The target is a helix-turn-helix domain-containing protein from Actinomycetes.

Target sequence: MLEQQYTPAEAAKIARRHVVTIRRDLVDKTLHGTQRVDGGRWLISEGCLSAYMAGAKCAHQAVTNVTPLRRSA

Starting nanobody, numbered sequentially along the chain: QVQLVESGGGLVQAGGSLRLSCTASGYINLGNYVAWYRQAPGKERELVAAIFSRDTTVYADSVKGRFTISRDNTKNTVSLQMDSLKPEDTAVYYCNALDRDRDTGESDFFWGQGTQVTVSS

Folding the sequences together gives this model.
């Protein structure tokens, strides 16, 4: 099965949080996400969204002990 | 006509078990995000368990080790096995599912009507 990617709006509904909170947590790296270009659309993997909902760190946050970097295309 | 239908609720003694099922009519594919929520009288609806498209699961702390969410894609069914039930688990249980249009990427969330679970002491 292909892993689903979620927008901040979808993640907000799933996590039952306001979308502004989701975006803040993406910027603050409390929630891991990727942007294809700086300032572009965020995408959140289901692994990272599920970890966020459980109050845990996903693989991108737990394995390296480094803050996930904002990506540019 | 597109709807989610919960079944399997009822009255059970504390320590007992129930198995809830969520099925969909019409176009809803339960192969993506599906979750069980519950709402007790006078309380807010809360997440119980969720399952994602690759079967990653999330559970509320209050049900971990007692409840198991599972999916059968051949039957388009998501189930919640509830073991070691407690009076605190008494609530209406709702199925919630994300349906996503493969071509446009547009998504909608659907709710069922709920099924009552009552746990007597």
């Amino acid at each position: 099965m292909l892993e689903q990617q979620y927008t901040p709006a979808e993640a907000a509904k799933i996590a039952r949080r306001h979308v502004v909170t989701i975006r803040r947590d993406l910027v603050d790296k409390t929630l891991h996400g990727t942007q294809r270009v700086d300032g572009g659309r965020w995408l959140i993997s289901e692994g990272c969204l599920s970890a966020y909902m459980a109050g845990a760190k996903c693989a991108h946050q737990a394995v390296t002990n480094v803050t996930p970097l904002r990506r540019s295309a | 006509q597109v709807q989610l239908v919960e079944s399997g609720g009822g009255l059970v003694q504390a320590g007992g078990s129930l198995r809830l099922s969520c099925t969909a009519s019409g176009y809803i594919n339960l192969g993506n995000y599906v979750a069980w929520y519950r709402q007790a009288p006078g309380k807010e609806r809360e997440l119980v368990a969720a399952i994602f498209s690759r079967d990653t699961t999330v559970y509320a702390d209050s049900v971990k080790g007692r409840f198991t969410i599972s999916r059968d894609n051949t039957k388009n069914t998501v189930s919640l096995q509830m073991d070691s039930l407690k009076p605190e688990d008494t609530a209406v249980y709702y199925c919630n599912a994300l349906d996503r249009d493969r071509d446009t990427g547009e998504s909608d969330f659907f709710w069922g009507q709920g099924t009552q679970v009552t746990v007597s002491s």

Every structure and binding effect described here is computed rather than measured.

## Round 1

What happens when N32S in the binder's CDR1 loop joins F52L in CDR2?

Result: The pair is predicted to weaken binding greatly, and no reliable pose emerges. Asn32 only grazes target Gln4, whereas Phe52 nestles against target Tyr6, Ile14, Glu46, Leu49, Ser50 and Met53. Leucine may cover this largely hydrophobic patch poorly, though the mutations are not tested separately.

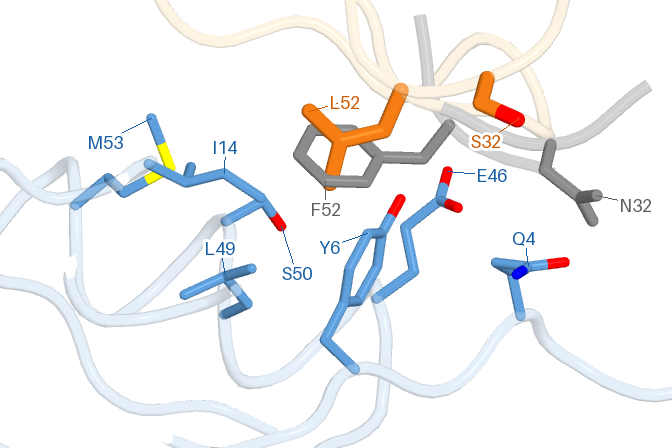
F52L and N32S (old side chains gray, new ones orange), with target residues including Gln4, Tyr6 and Ile14 in blue. Dashes in these pictures mark polar contacts in a single prediction; only those that persist from model to model count as bonds in the text.

## Round 2

What about tyrosine at both positions, N32Y and F52Y?

Result: This variant ranks far lower than the starting design and cannot be placed with confidence. Position 52 stays aromatic but gains a hydroxyl, which can be costly to bury. Position 32 also grows, so the cause remains open.

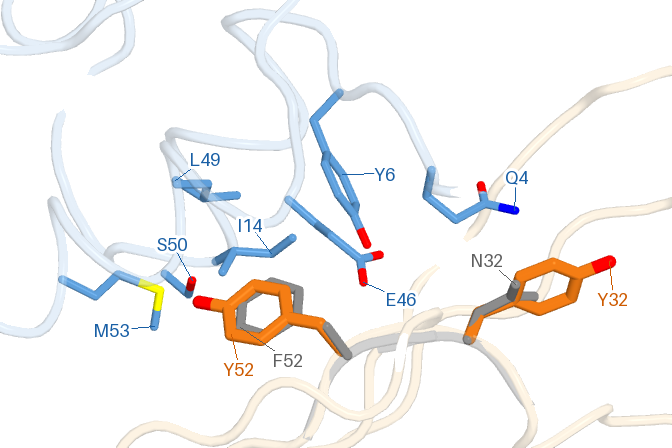
F52Y and N32Y laid onto the earlier pose, near target Gln4, Tyr6 and Leu49.

## Round 3

How does S53R in CDR2 fare?

Result: It is expected to reduce affinity. Ser53 hydrogen-bonds to target Glu46, including through the backbone. Arginine could in principle pair with that acid, yet no dependable pose appears, perhaps because the long side chain lacks room.

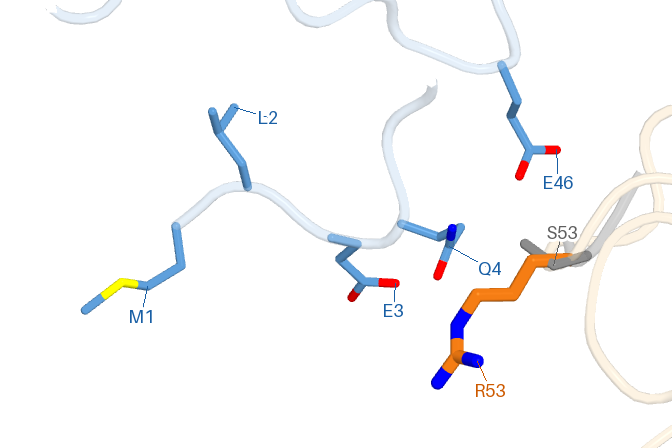
S53R beside target Met1 through Gln4 and Glu46.

## Round 4

What does R100S in CDR3 do?

Result: The mutation is predicted to be harmful, leaving the binding geometry uncertain. Arg100 forms a salt bridge with target Glu10 and a hydrogen bond with target Gln4. Serine is uncharged and probably too short to replace either link.

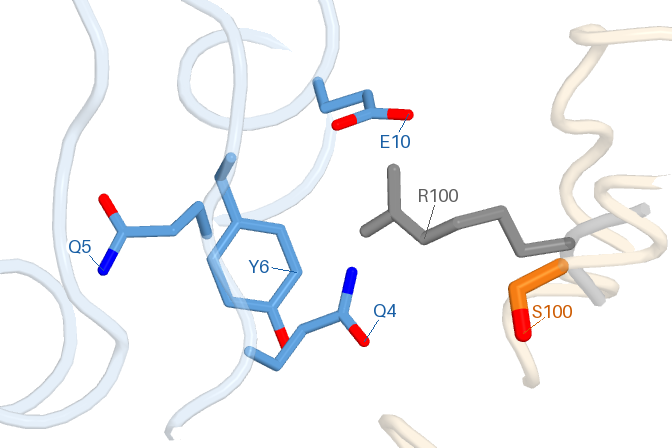
R100S with target Gln4, Gln5, Tyr6 and Glu10.

## Round 5

What follows from replacing two phenylalanines, F52G in CDR2 and F109L in CDR3?

Result: Predicted binding weakens sharply, with no credible pose. Glycine removes the ring that covers the target's hydrophobic patch, while leucine replaces the ring lying against target Lys13 and Ile14. Lost packing is a plausible cause, but each mutation's share is unknown.

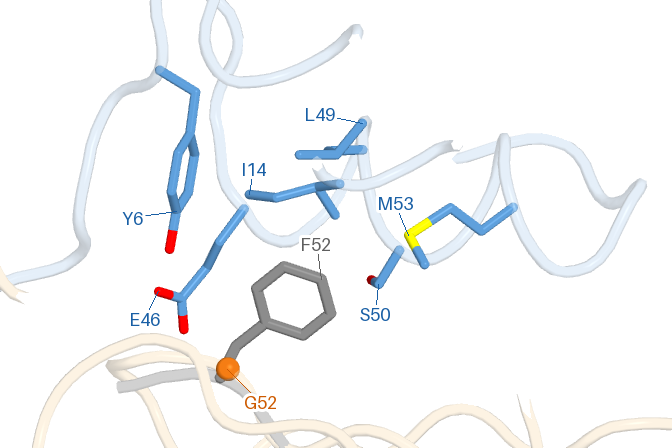
F52G laid onto the earlier pose, with target Tyr6, Ile14, Leu49 and Met53.

## Round 6

How does N32H in CDR1 compare?

Result: It is predicted to be harmless but brings no gain, so the starting design remains the template for further mutations. His32 rests against target Gln4, which asparagine only brushes. That closer contact alone apparently counts for little.

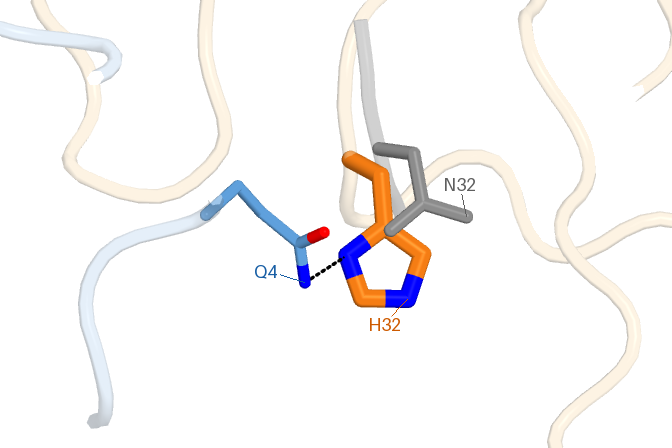
N32H next to target Gln4.

## Round 7

What is the effect of R54Y in CDR2?

Result: It is predicted to strengthen binding and becomes the template. Tyr54 keeps arginine's contacts with target Glu3 and Glu46, including the backbone hydrogen bond to the latter, and also lies against target Leu2 and Gln4.

Nearby, binder Ser53 trades its bonds to target Glu46 for contact with Gln4, while binder Thr56 takes up Glu46. Binder Arg100 loses its bond to target Gln4. The gain could come from the ring, the rearranged loop contacts or both.

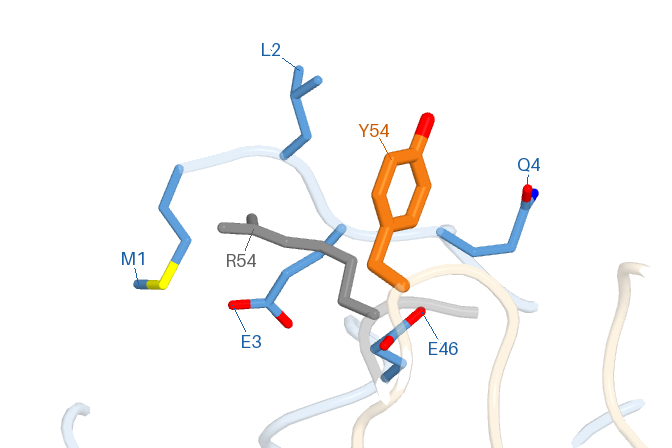
R54Y with target Met1 through Gln4 and Glu46.

## Round 8

What comes of lengthening an acidic CDR3 side chain with D99E?

Result: The variant ranks about level with the template and is not kept. Neither residue touches the target consistently, which may explain the tolerance. Binder Arg100 gains a hydrogen bond to the backbone of target Gln5, without evident benefit.

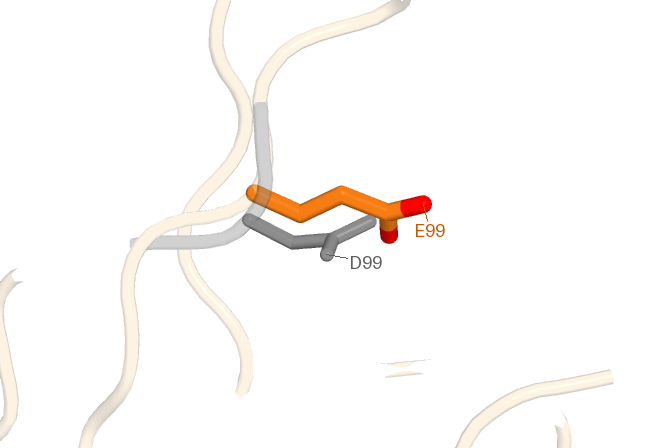
D99E, with no target residue close enough to draw.

## Round 9

What if Y54G removes the new CDR2 side chain altogether?

Result: Expected affinity is about unchanged, and the template keeps Tyr54. Glycine loses the ring's packing but retains the backbone bond to target Glu46. Binder Ser53, Leu98 and Arg100 gain contacts with target Glu46, Tyr6 and Gln5 respectively, while binder Phe52 loses target Met53. Those gains, or glycine's flexibility, may offset the missing ring.

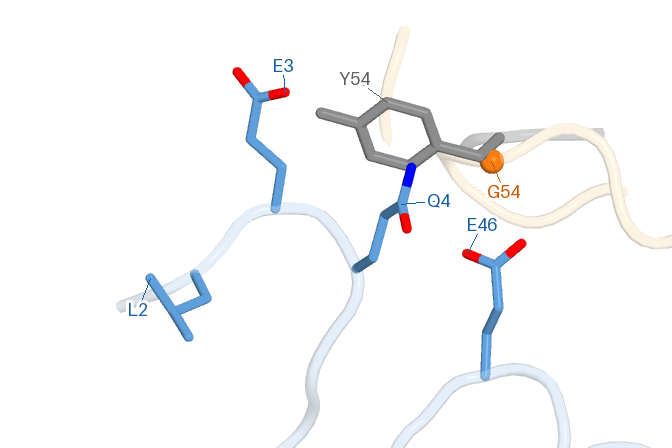
Y54G with target Leu2, Glu3, Gln4 and Glu46.

## Round 10

How does the conservative CDR3 swap L98I turn out?

Result: It ranks lower. Leu98 lightly touches target Tyr6 and Ile14, whereas isoleucine sits against target Glu10, and binder Arg100 adds a bond to the backbone of target Gln5. Branching nearer the backbone might suit the loop less well, but the contacts offer no clear explanation.

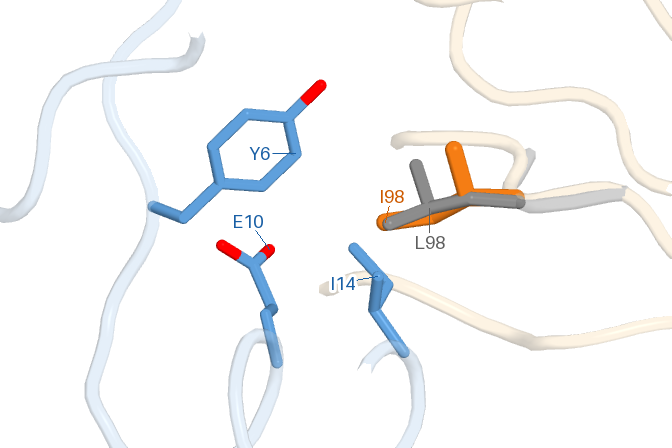
L98I among target Tyr6, Glu10 and Ile14.

## Round 11

What does a small polar residue in CDR2, Y54S, change?

Result: It is predicted to weaken binding. Serine keeps the backbone bond to target Glu46 and adds another hydrogen bond there, but loses tyrosine's packing. Binder Ser53 returns from target Gln4 to Glu46, binder Thr56 loses contacts with that glutamate, and framework Tyr37 bonds to the backbone of target Ile14. Since glycine is tolerated, the missing ring is unlikely to be the whole reason, and the shifted loop contacts may matter.

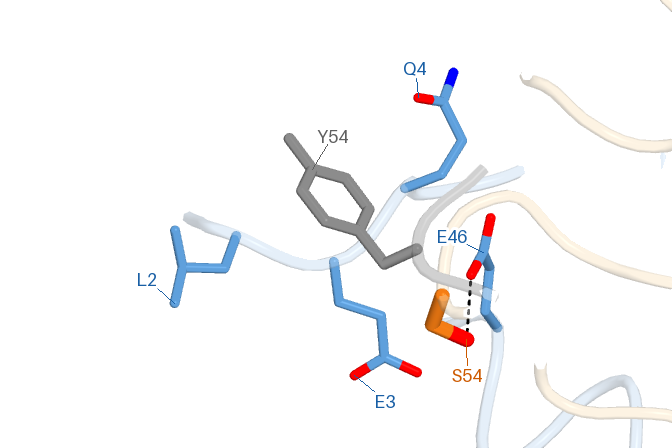
Y54S near target Leu2 through Gln4 and Glu46.

## Round 12

How do F52R and T56H behave together in CDR2?

Result: They are expected to reduce affinity severely, and the complex cannot be modelled reliably. Arginine brings charge to the position facing the hydrophobic patch, and histidine replaces a threonine that hydrogen-bonds to target Glu46. Either could be responsible.

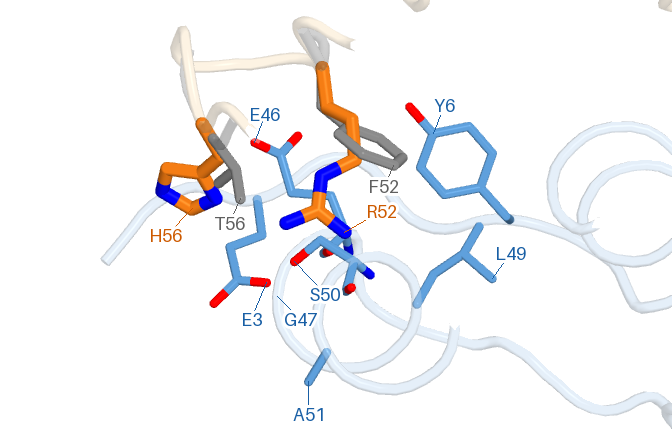
F52R and T56H laid onto the earlier pose, near target Tyr6, Glu46, Leu49 and Ser50.

## Round 13

What about two hydrophobic replacements, S53I in CDR2 and R100F in CDR3?

Result: The combination is predicted to be very harmful and yields no trustworthy pose. Phenylalanine cannot form Arg100's salt bridge with target Glu10, and isoleucine may crowd the spot where Ser53 meets target Gln4. Their effects cannot be separated here.

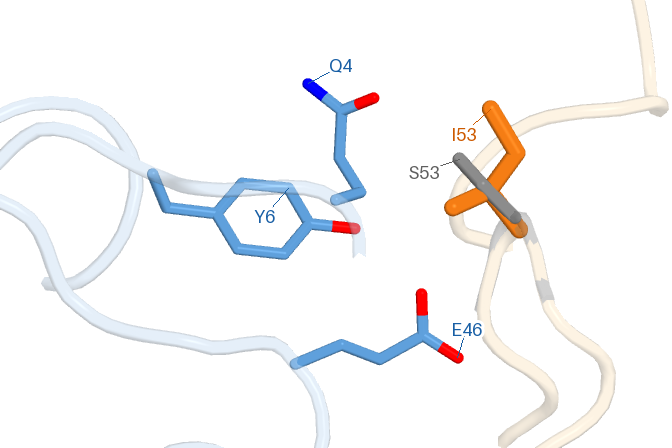
S53I with target Gln4, Tyr6 and Glu46.

## Round 14

What happens when N32Y in CDR1 joins F109V in CDR3?

Result: The pair is expected to enhance affinity greatly, and both mutations enter the template. Where Asn32 has no lasting contact, Tyr32 leans on target Gln4 and makes a backbone hydrogen bond with target Tyr6. Val109 keeps phenylalanine's contact with target Lys13 but gives up Ile14.

Binder Ser53 now hydrogen-bonds to target Gln4 and Tyr6, and binder Tyr33 reaches target Met53. This richer network may explain the gain, though neither mutation can be credited alone. Tyr32's acceptability here also suggests that F52Y is the problem in round 2.

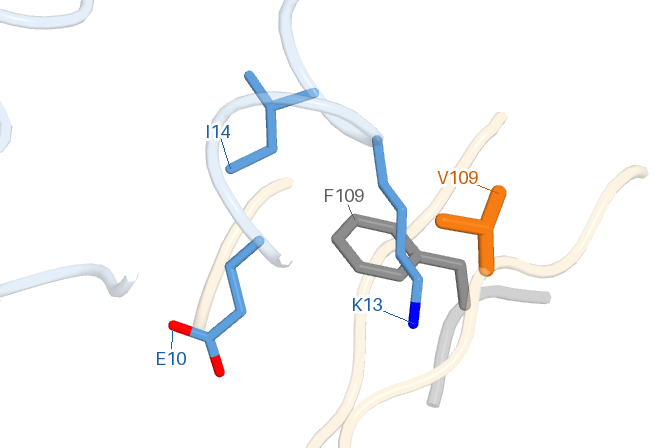
F109V beside target Glu10, Lys13 and Ile14.

## Round 15

How does this template respond to Y54R, which restores the original CDR2 residue?

Result: The variant ranks far lower. Arginine holds on to target Glu46 and bonds to the backbone of target Leu2, but loses the packing along Leu2, Glu3 and Gln4. Binder Ser53 switches its hydrogen bonds from target Gln4 and Tyr6 to Glu46, suggesting that position 54 acts partly through its neighbor.

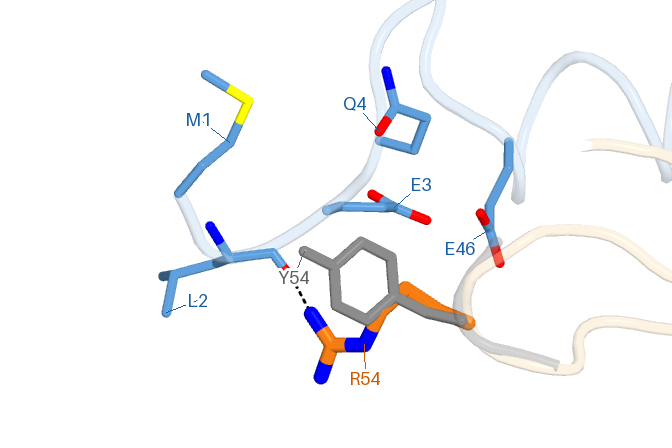
Y54R with target Met1 through Gln4 and Glu46.

## Round 16

And what does a neutral amide there, Y54N, do?

Result: It is predicted to weaken binding greatly. Asparagine adds a hydrogen bond to target Glu46 but leaves target Leu2, Glu3 and Gln4. Binder Ser53 again turns from target Gln4 to Glu46, and binder Tyr32 loses its backbone bond to target Tyr6. Extra bonds to the glutamate apparently do not repay these losses.

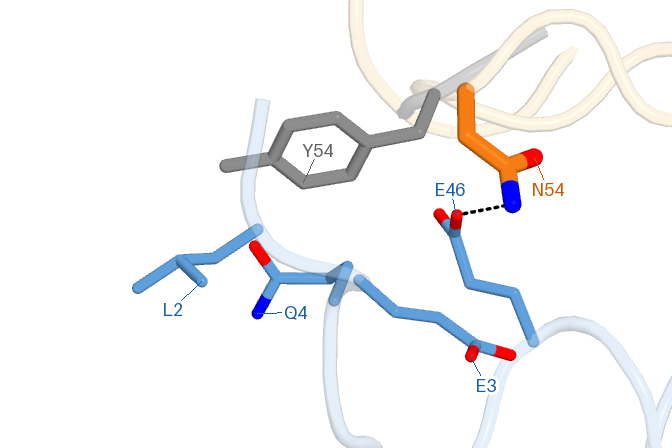
Y54N alongside target Leu2, Glu3, Gln4 and Glu46.

## What does this target want from a binder?

The best design comes from round 14. It carries N32Y, R54Y and F109V and ranks far higher than the start, with a moderately confident predicted interface.

Final sequence: QVQLVESGGGLVQAGGSLRLSCTASGYINLGYYVAWYRQAPGKERELVAAIFSYDTTVYADSVKGRFTISRDNTKNTVSLQMDSLKPEDTAVYYCNALDRDRDTGESDVFWGQGTQVTVSS

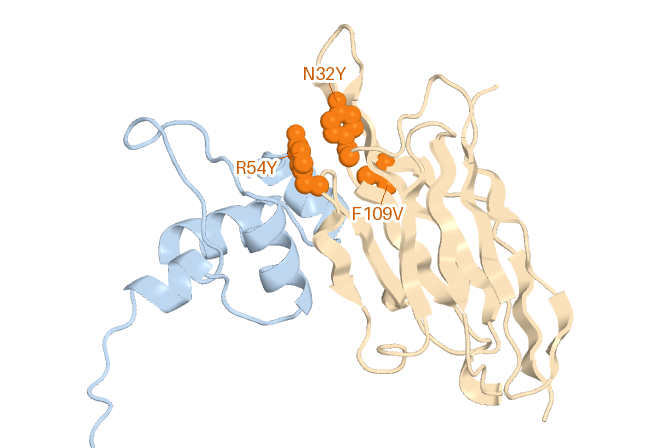
The final complex, with the target pale blue, the binder pale orange and side chains that differ from the start as orange spheres.

The predictions favor keeping binder Phe52 on the target's hydrophobic patch around Tyr6, Ile14, Leu49 and Met53. Every replacement ranks far lower, though each comes with a second mutation. They also favor positively charged Arg100 opposite target Glu10, a small polar Ser53, and leucine over isoleucine at 98.

Along the target's N-terminal stretch, the preferred design places aromatic Tyr54 and Tyr32, the latter introduced together with the smaller hydrophobic Val109 at target Lys13. Binder Tyr33, Tyr37, Thr56, Val58, Ser107 and Trp111 complete the modelled interface but are not tested individually.

The predictions argue against bulk at 53, loss of charge at 100, and arginine, serine or asparagine at 54, although glycine is tolerated there in the one template tried. Several lower-ranking variants gain hydrogen bonds, so a new bond is best judged alongside what the neighboring residues lose.